# Reading a nanobody interface on a HIT domain-containing protein

The surface in question is made of a helix near the target's N terminus, the loop that follows it, and loops from farther along the chain. It mixes hydrophobic side chains with charged ones. The target is a HIT domain-containing protein from Bacteria candidate phyla, possibly a single domain of it, and the binder is a nanobody.

Target sequence: MTKNDCLFCKIINNEIPNYRVYEDEEFIAFLDAFPAVEGYTLVVPKKHYRWVWDVENIGRYFEVCQKIAKHYQKVTGDDRVYSMIIGEEVPHAHIRIIPGNDESFNEKFYKFLEATQTKDMLAEDKAKEMLKKFKL

Starting nanobody: QVKLQESGGGLVQPGESLTLSCAVSVRIFSKYYLGWYRQAPGKQREMVASIAGGTGKLYLDSVKGRFTVSRDNTKNTVKLQMNSLKPEDTAIYYCNAAYIGLGEGGDYWGQGTQVTVSS

Folding the sequences together gives this model.
Amino acid sequence: MTKNDCLFCKIINNEIPNYRVYEDEEFIAFLDAFPAVEGYTLVVPKKHYRWVWDVENIGRYFEVCQKIAKHYQKVTGDDRVYSMIIGEEVPHAHIRIIPGNDESFNEKFYKFLEATQTKDMLAEDKAKEMLKKFKL
Amino acid sequence: QVKLQESGGGLVQPGESLTLSCAVSVRIFSKYYLGWYRQAPGKQREMVASIAGGTGKLYLDSVKGRFTVSRDNTKNTVKLQMNSLKPEDTAIYYCNAAYIGLGEGGDYWGQGTQVTVSS
């Protein structure tokens, strides 16, 4: 078994320069190498899971994220802290914690979200069809 | 799509120097962490040196002060200057390129270049 096949496993093992803001027995958080905003942070499990949704102790994972987010509210003096879970590029579960006090980033991000929306509100007949497929 | 090609290995005497070079064929080279790993017969592959975008470098303890990693973002190359070589440095040396961010990414390895320091 080689530890060298995953970028985040290499960071966890301190094989790649990294800047840790939090660490416990199960999780580590480190600064993004190309931060879109000051304090842009990745929170990852030390055990290799492919997706956030595969993490066995997922409740603790989100509690760690909450701790970091609340700390960042104090650091920035801004209540806004955003998060994204995508995970396409690095096949190791990670959650992004993003201080929301950078208006340049916020404007670009909101324009992206707006561009992905439909123009009209979801129609009732389409909503009913979606519910047949997606309702738990 | 991503190709890494090492060069500069060879047979040397103890105390001599070698420079390894790795050409990295990627779209946006400056976004990659680069590193050198080595594997001696019967041993696990170990990190020797790694370099982030410009300033962050890490080294295996046994090579600190003797080896220097550098990158040239103009030529898309990463180099390992190996000075004061010892028989214990004998191994196949691998180039590694790793990326974190949106877009093209992954963890890529070269085929390796042999470094042999005679005892």

Numbering is sequential along each chain and follows no antibody scheme. All structures and binding effects here are computed, and experiments might disagree. Each step mutates the template, meaning the best nanobody so far, and is compared with it.

## Step 1: K31R and L102F

K31 in CDR1 lies against target F34, while the backbone of L102 in CDR3 hydrogen-bonds to target E89. The predicted effect is positive, and this becomes the template. R31 keeps the F34 contact, but F102 only grazes E89. These contacts do not explain the gain, and neither mutation can be credited alone.

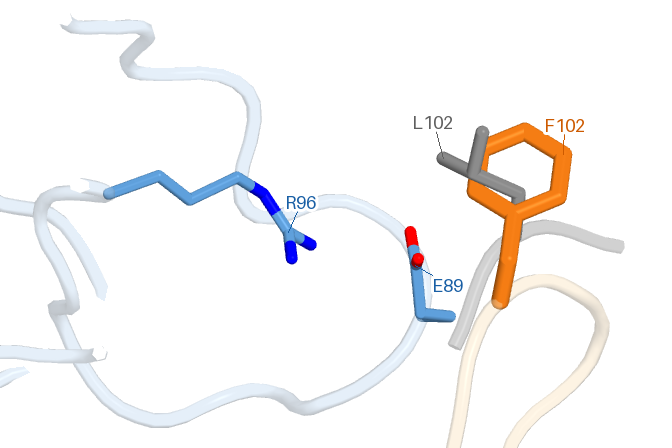
L102F near target E89 and R96, with the old side chain gray, the new one orange and target residues blue. These views use one predicted model apiece and draw its polar contacts as dashes; the description keeps to bonds found in a majority of the models.

## Step 2: S50R and L58I

In CDR2, S50 hydrogen-bonds to the backbone of target E15, and L58 rests on target E15, I16 and P17. The variant is predicted to bind far more weakly and is dropped. No reliable pose emerges. Arginine may crowd the loop, or isoleucine's branching may fit it poorly.

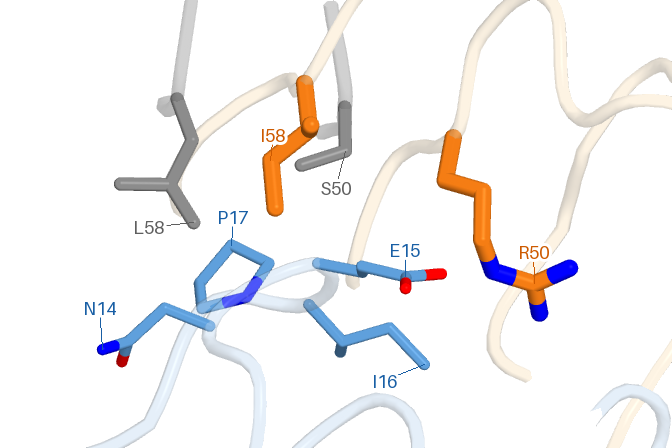
L58I and S50R beside target N14, E15, I16 and P17.

## Step 3: R31V, L58E and E104K

R31 contacts target F34, L58 covers target E15 through P17, and E104 in CDR3 brushes target E89. Together the mutations are predicted to diminish binding sharply, so the template stays. The complex has no dependable model. Glutamate at 58 could clash electrostatically with E15, though any of the mutations might be responsible.

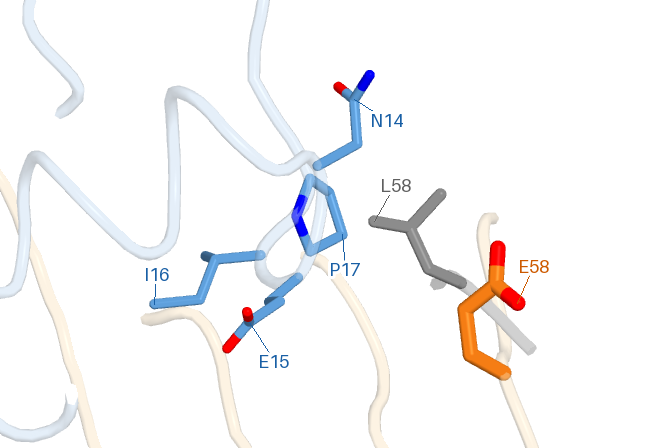
L58E with target N14, E15, I16 and P17.

## Step 4: S30K, Y33F and K57M

In CDR1, S30 skims target F34, while Y33 contacts target L7 and I16 and hydrogen-bonds to the backbone of target P17. K57 in CDR2 just reaches P17. Predicted binding is essentially unchanged, and the template stands. K30 and M57 remain peripheral. F33 loses the hydrogen bond but keeps L7 and I16 and adds target A33, perhaps an even trade.

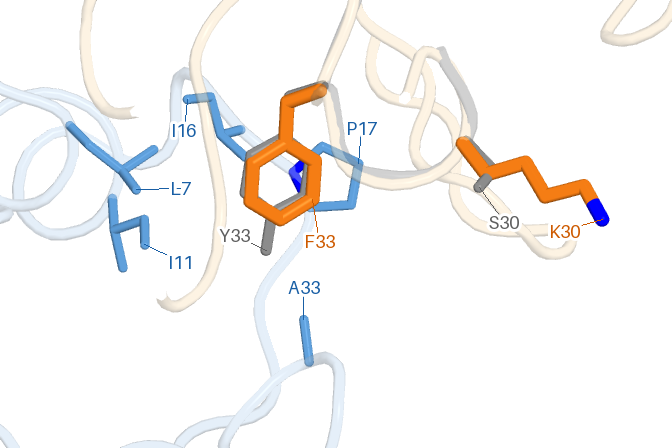
Y33F and S30K with target L7, I11, I16, P17 and A33.

## Step 5: F102M

F102 makes only glancing contact with target E89. The predicted effect is neutral, so phenylalanine stays. M102 regains the backbone hydrogen bond to E89, which suggests that this bond counts for little, or only offsets losing the ring.

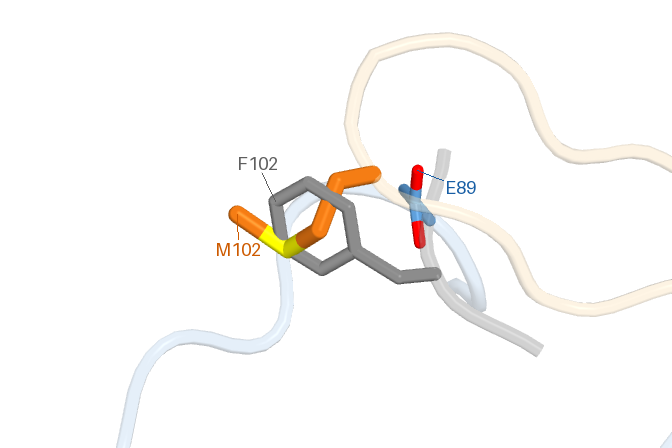
F102M beside target E89.

## Step 6: R31P

R31 lies against the ring of target F34. The predicted effect is strongly negative, and arginine is kept. The pose becomes uncertain. Proline lacks the reach of lysine or arginine and restricts the backbone, so it may distort CDR1.

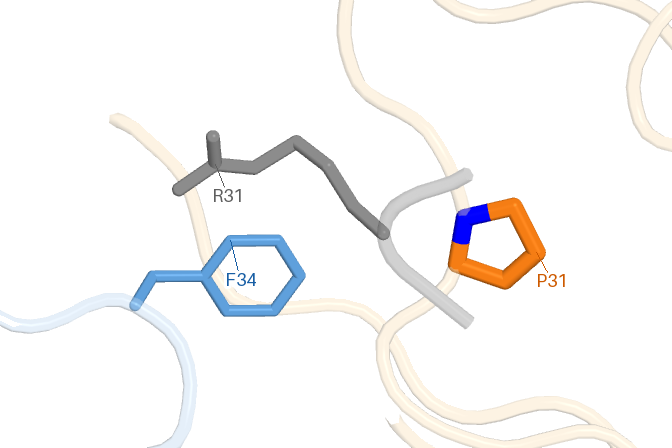
R31P next to target F34.

## Step 7: S50Y

S50 hydrogen-bonds to the main chain of target E15. With tyrosine, the nanobody is predicted to bind much more weakly, and the template is unchanged. No convincing pose is found. Tyrosine also has a hydroxyl, but carries it on a ring that is probably too large here.

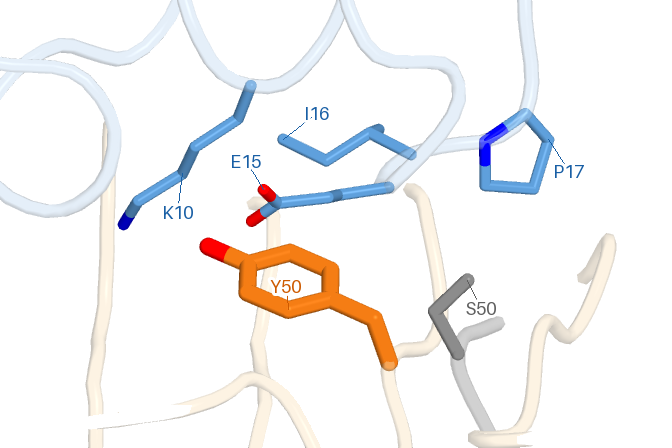
S50Y with target K10, E15, I16 and P17.

## Step 8: L58N

L58 spans target E15, I16 and P17. This mutation is predicted to diminish binding and is discarded. N58 keeps P17 and hydrogen-bonds to the backbone of target N14, but no longer packs against E15 or I16. The new bond apparently cannot replace leucine's nonpolar coverage.

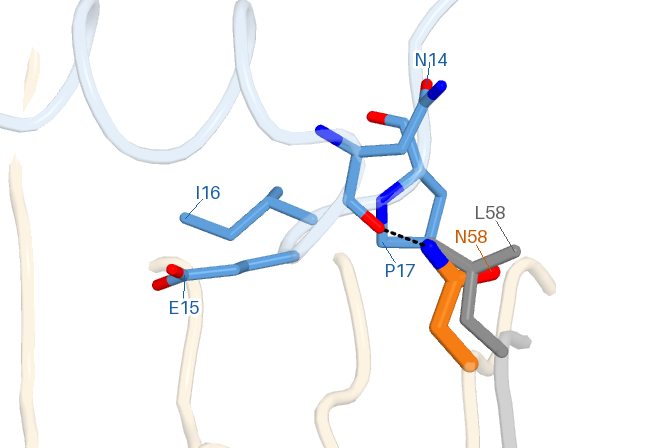
L58N against target N14, E15, I16 and P17.

## Step 9: S50R

The serine that bonds to the backbone of target E15 now changes to arginine alone. Its predicted effect is heavily negative, and serine stays. Again there is no trustworthy pose, so S50R is enough to account for step 2. As with tyrosine, bulk is the likely problem, despite the acidic E15 nearby.

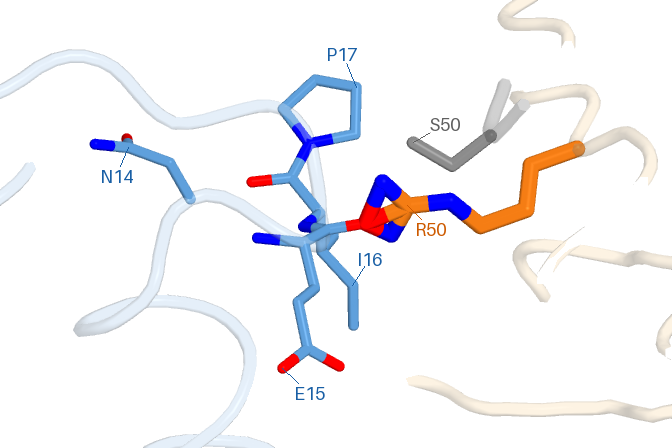
S50R among target N14, E15, I16 and P17.

## Step 10: A52I and G56F

In CDR2, A52 sits on target P17, and G56 lightly touches target P17 and Y19. The pair is predicted to bind more weakly and is set aside. The pose is unresolved. Both mutations add bulk near P17, where room may be short, but their effects cannot be separated.

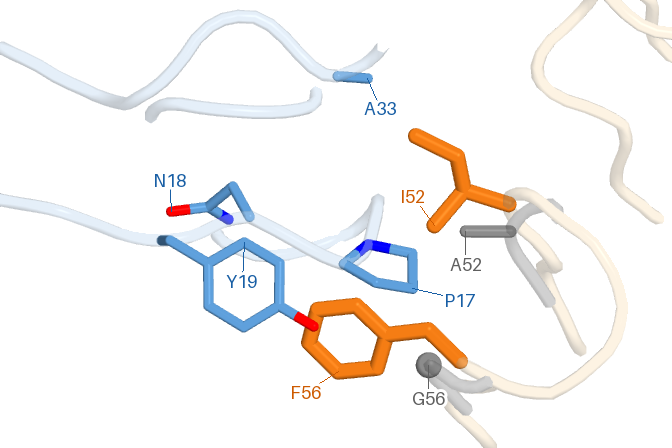
G56F and A52I near target P17, N18, Y19 and A33.

## Step 11: Y99F, G103R and G106Y

Within CDR3, Y99 grazes target L7, G103 grazes target E89, and G106 has no consistent partner. The combination is predicted to boost binding and becomes the template. F99 and Y106 brush L7, R103 brushes target E88 and E89, and binder D107 loses contact with target D5. Charge attraction or a stiffer loop might help, but such faint contacts leave the cause open.

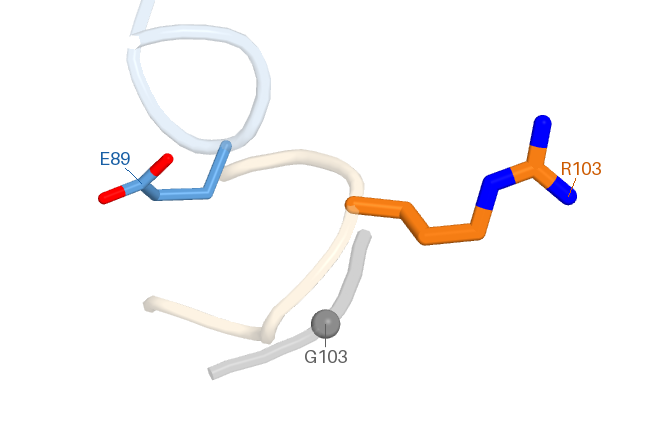
G103R beside target E89.

## Step 12: G105A

The backbone of G105 in CDR3 hydrogen-bonds to that of target E89. With alanine, the nanobody is predicted to bind far more tightly, and the mutation joins the template. A105 gives up that bond and lightly touches target L7, E89 and V90. So little contact hardly explains the size of the gain. Alanine allows fewer backbone conformations than glycine and may settle CDR3 into a favorable shape.

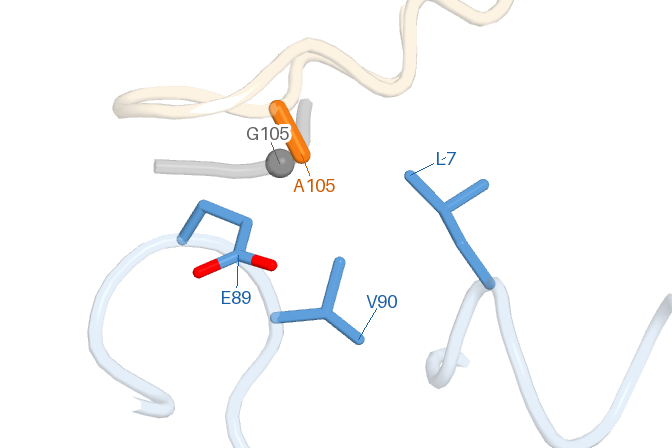
G105A with target L7, E89 and V90.

## Step 13: I51L and L58A

I51 in CDR2 skims target P17, and L58 now covers target N14, I16 and P17. The predicted effect is negative, so neither mutation is retained. L51 stays marginal, A58 only brushes N14 and P17, and binder F102 picks up target M84. Lost coverage at 58 is the likely cause, in line with step 8, although I51L may contribute.

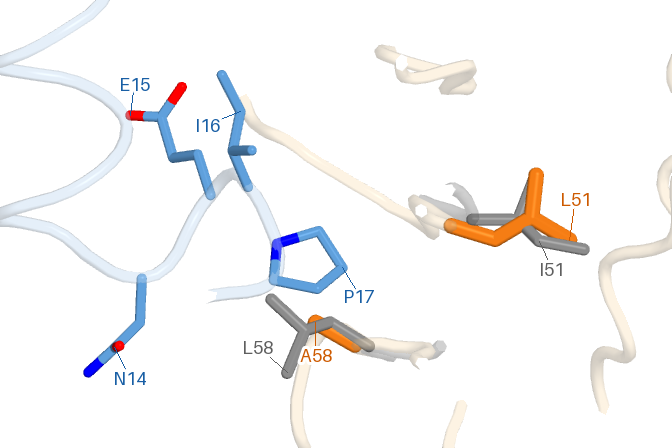
L58A and I51L beside target N14, E15, I16 and P17.

## Step 14: S50G

S50 still bonds to the backbone of target E15. Removing its side chain is predicted to diminish binding, and the template holds. G50 merely grazes target P17, while binder F102 again gains target M84. Small size alone seems insufficient at 50: the hydroxyl probably matters too.

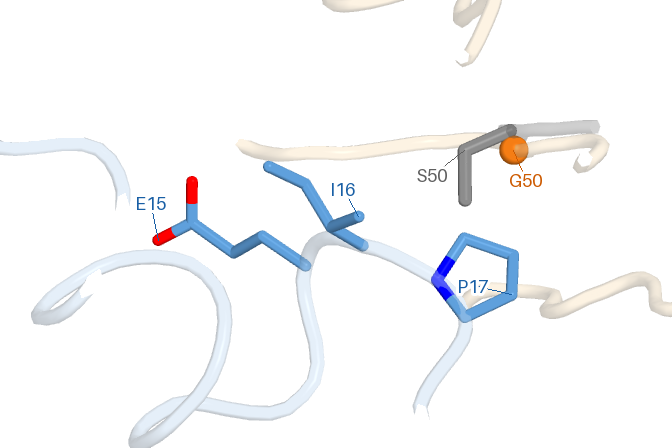
S50G with target E15, I16 and P17.

## Step 15: G101N, F102L and Y106R

In CDR3, G101 skims target E89, F102 now rests on target I86 and R96, and Y106 brushes target L7. A large drop in binding is predicted, and all are rejected. N101 grazes target V90, R106 grazes L7, and L102 keeps R96 but loses I86. Binder A105 packs more closely on L7 and V90. Losing the ring at 102 may hurt, as may reshaping the loop, but no mutation is isolated.

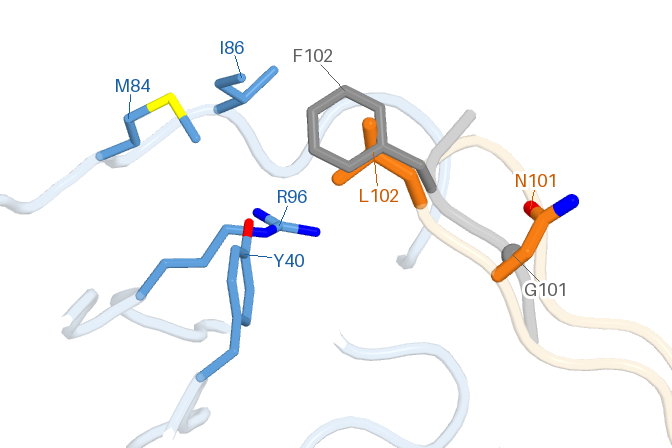
F102L and G101N with target Y40, M84, I86 and R96.

## Step 16: Y33F

Y33 in the current template lies against target I16. Predicted binding hardly moves, and tyrosine remains. F33 contacts target I16, P17 and A33. As in step 4, the hydroxyl appears dispensable when the ring is kept.

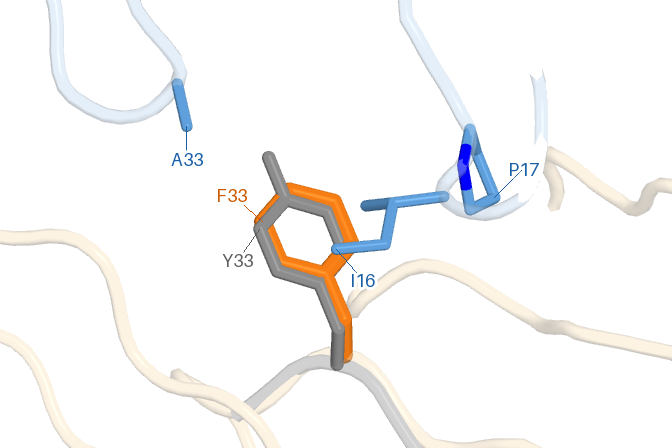
Y33F against target I16, P17 and A33.

## The final template

The best design is the one from step 12, carrying K31R, Y99F, L102F, G103R, G105A and G106Y. Its interface is modelled with confidence, and it is predicted to bind far more tightly than the starting nanobody.

Final nanobody: QVKLQESGGGLVQPGESLTLSCAVSVRIFSRYYLGWYRQAPGKQREMVASIAGGTGKLYLDSVKGRFTVSRDNTKNTVKLQMNSLKPEDTAIYYCNAAFIGFREAYDYWGQGTQVTVSS

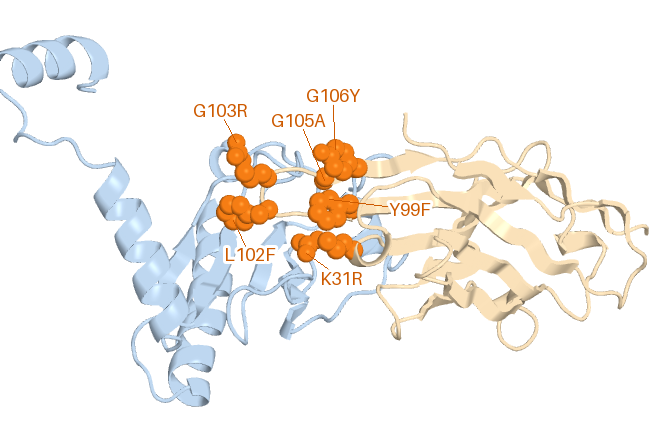
The final complex, with the target pale blue, the nanobody pale orange and side chains that differ from the start as orange spheres.

## What this target wants from a binder

Along the target loop from N14 to P17, the predictions favor a close fit: serine at binder position 50 to bond with the E15 backbone, leucine at 58 for nonpolar coverage, and tyrosine or phenylalanine at 33 against I16. Binder A52 sits on P17, and framework residues Y37 and M47 engage E15.

Elsewhere, binder R31 and F99 meet target F34, and F102 lies on target I86 and R96. On the target helix, binder I100 covers L7 and F8, while D107 contacts L7 and forms a salt bridge with K10. Positions 37, 47, 100 and 107 are never varied, so their preferences are untested. The clearest single predicted gain comes from alanine at 105, possibly through loop shape.

The predictions disfavor arginine, tyrosine or glycine at 50, asparagine at 58 and proline at 31. Evidence from combined mutations also cautions against alanine or glutamate at 58, added bulk at 52 and 56, and changing G101, F102 and Y106 together.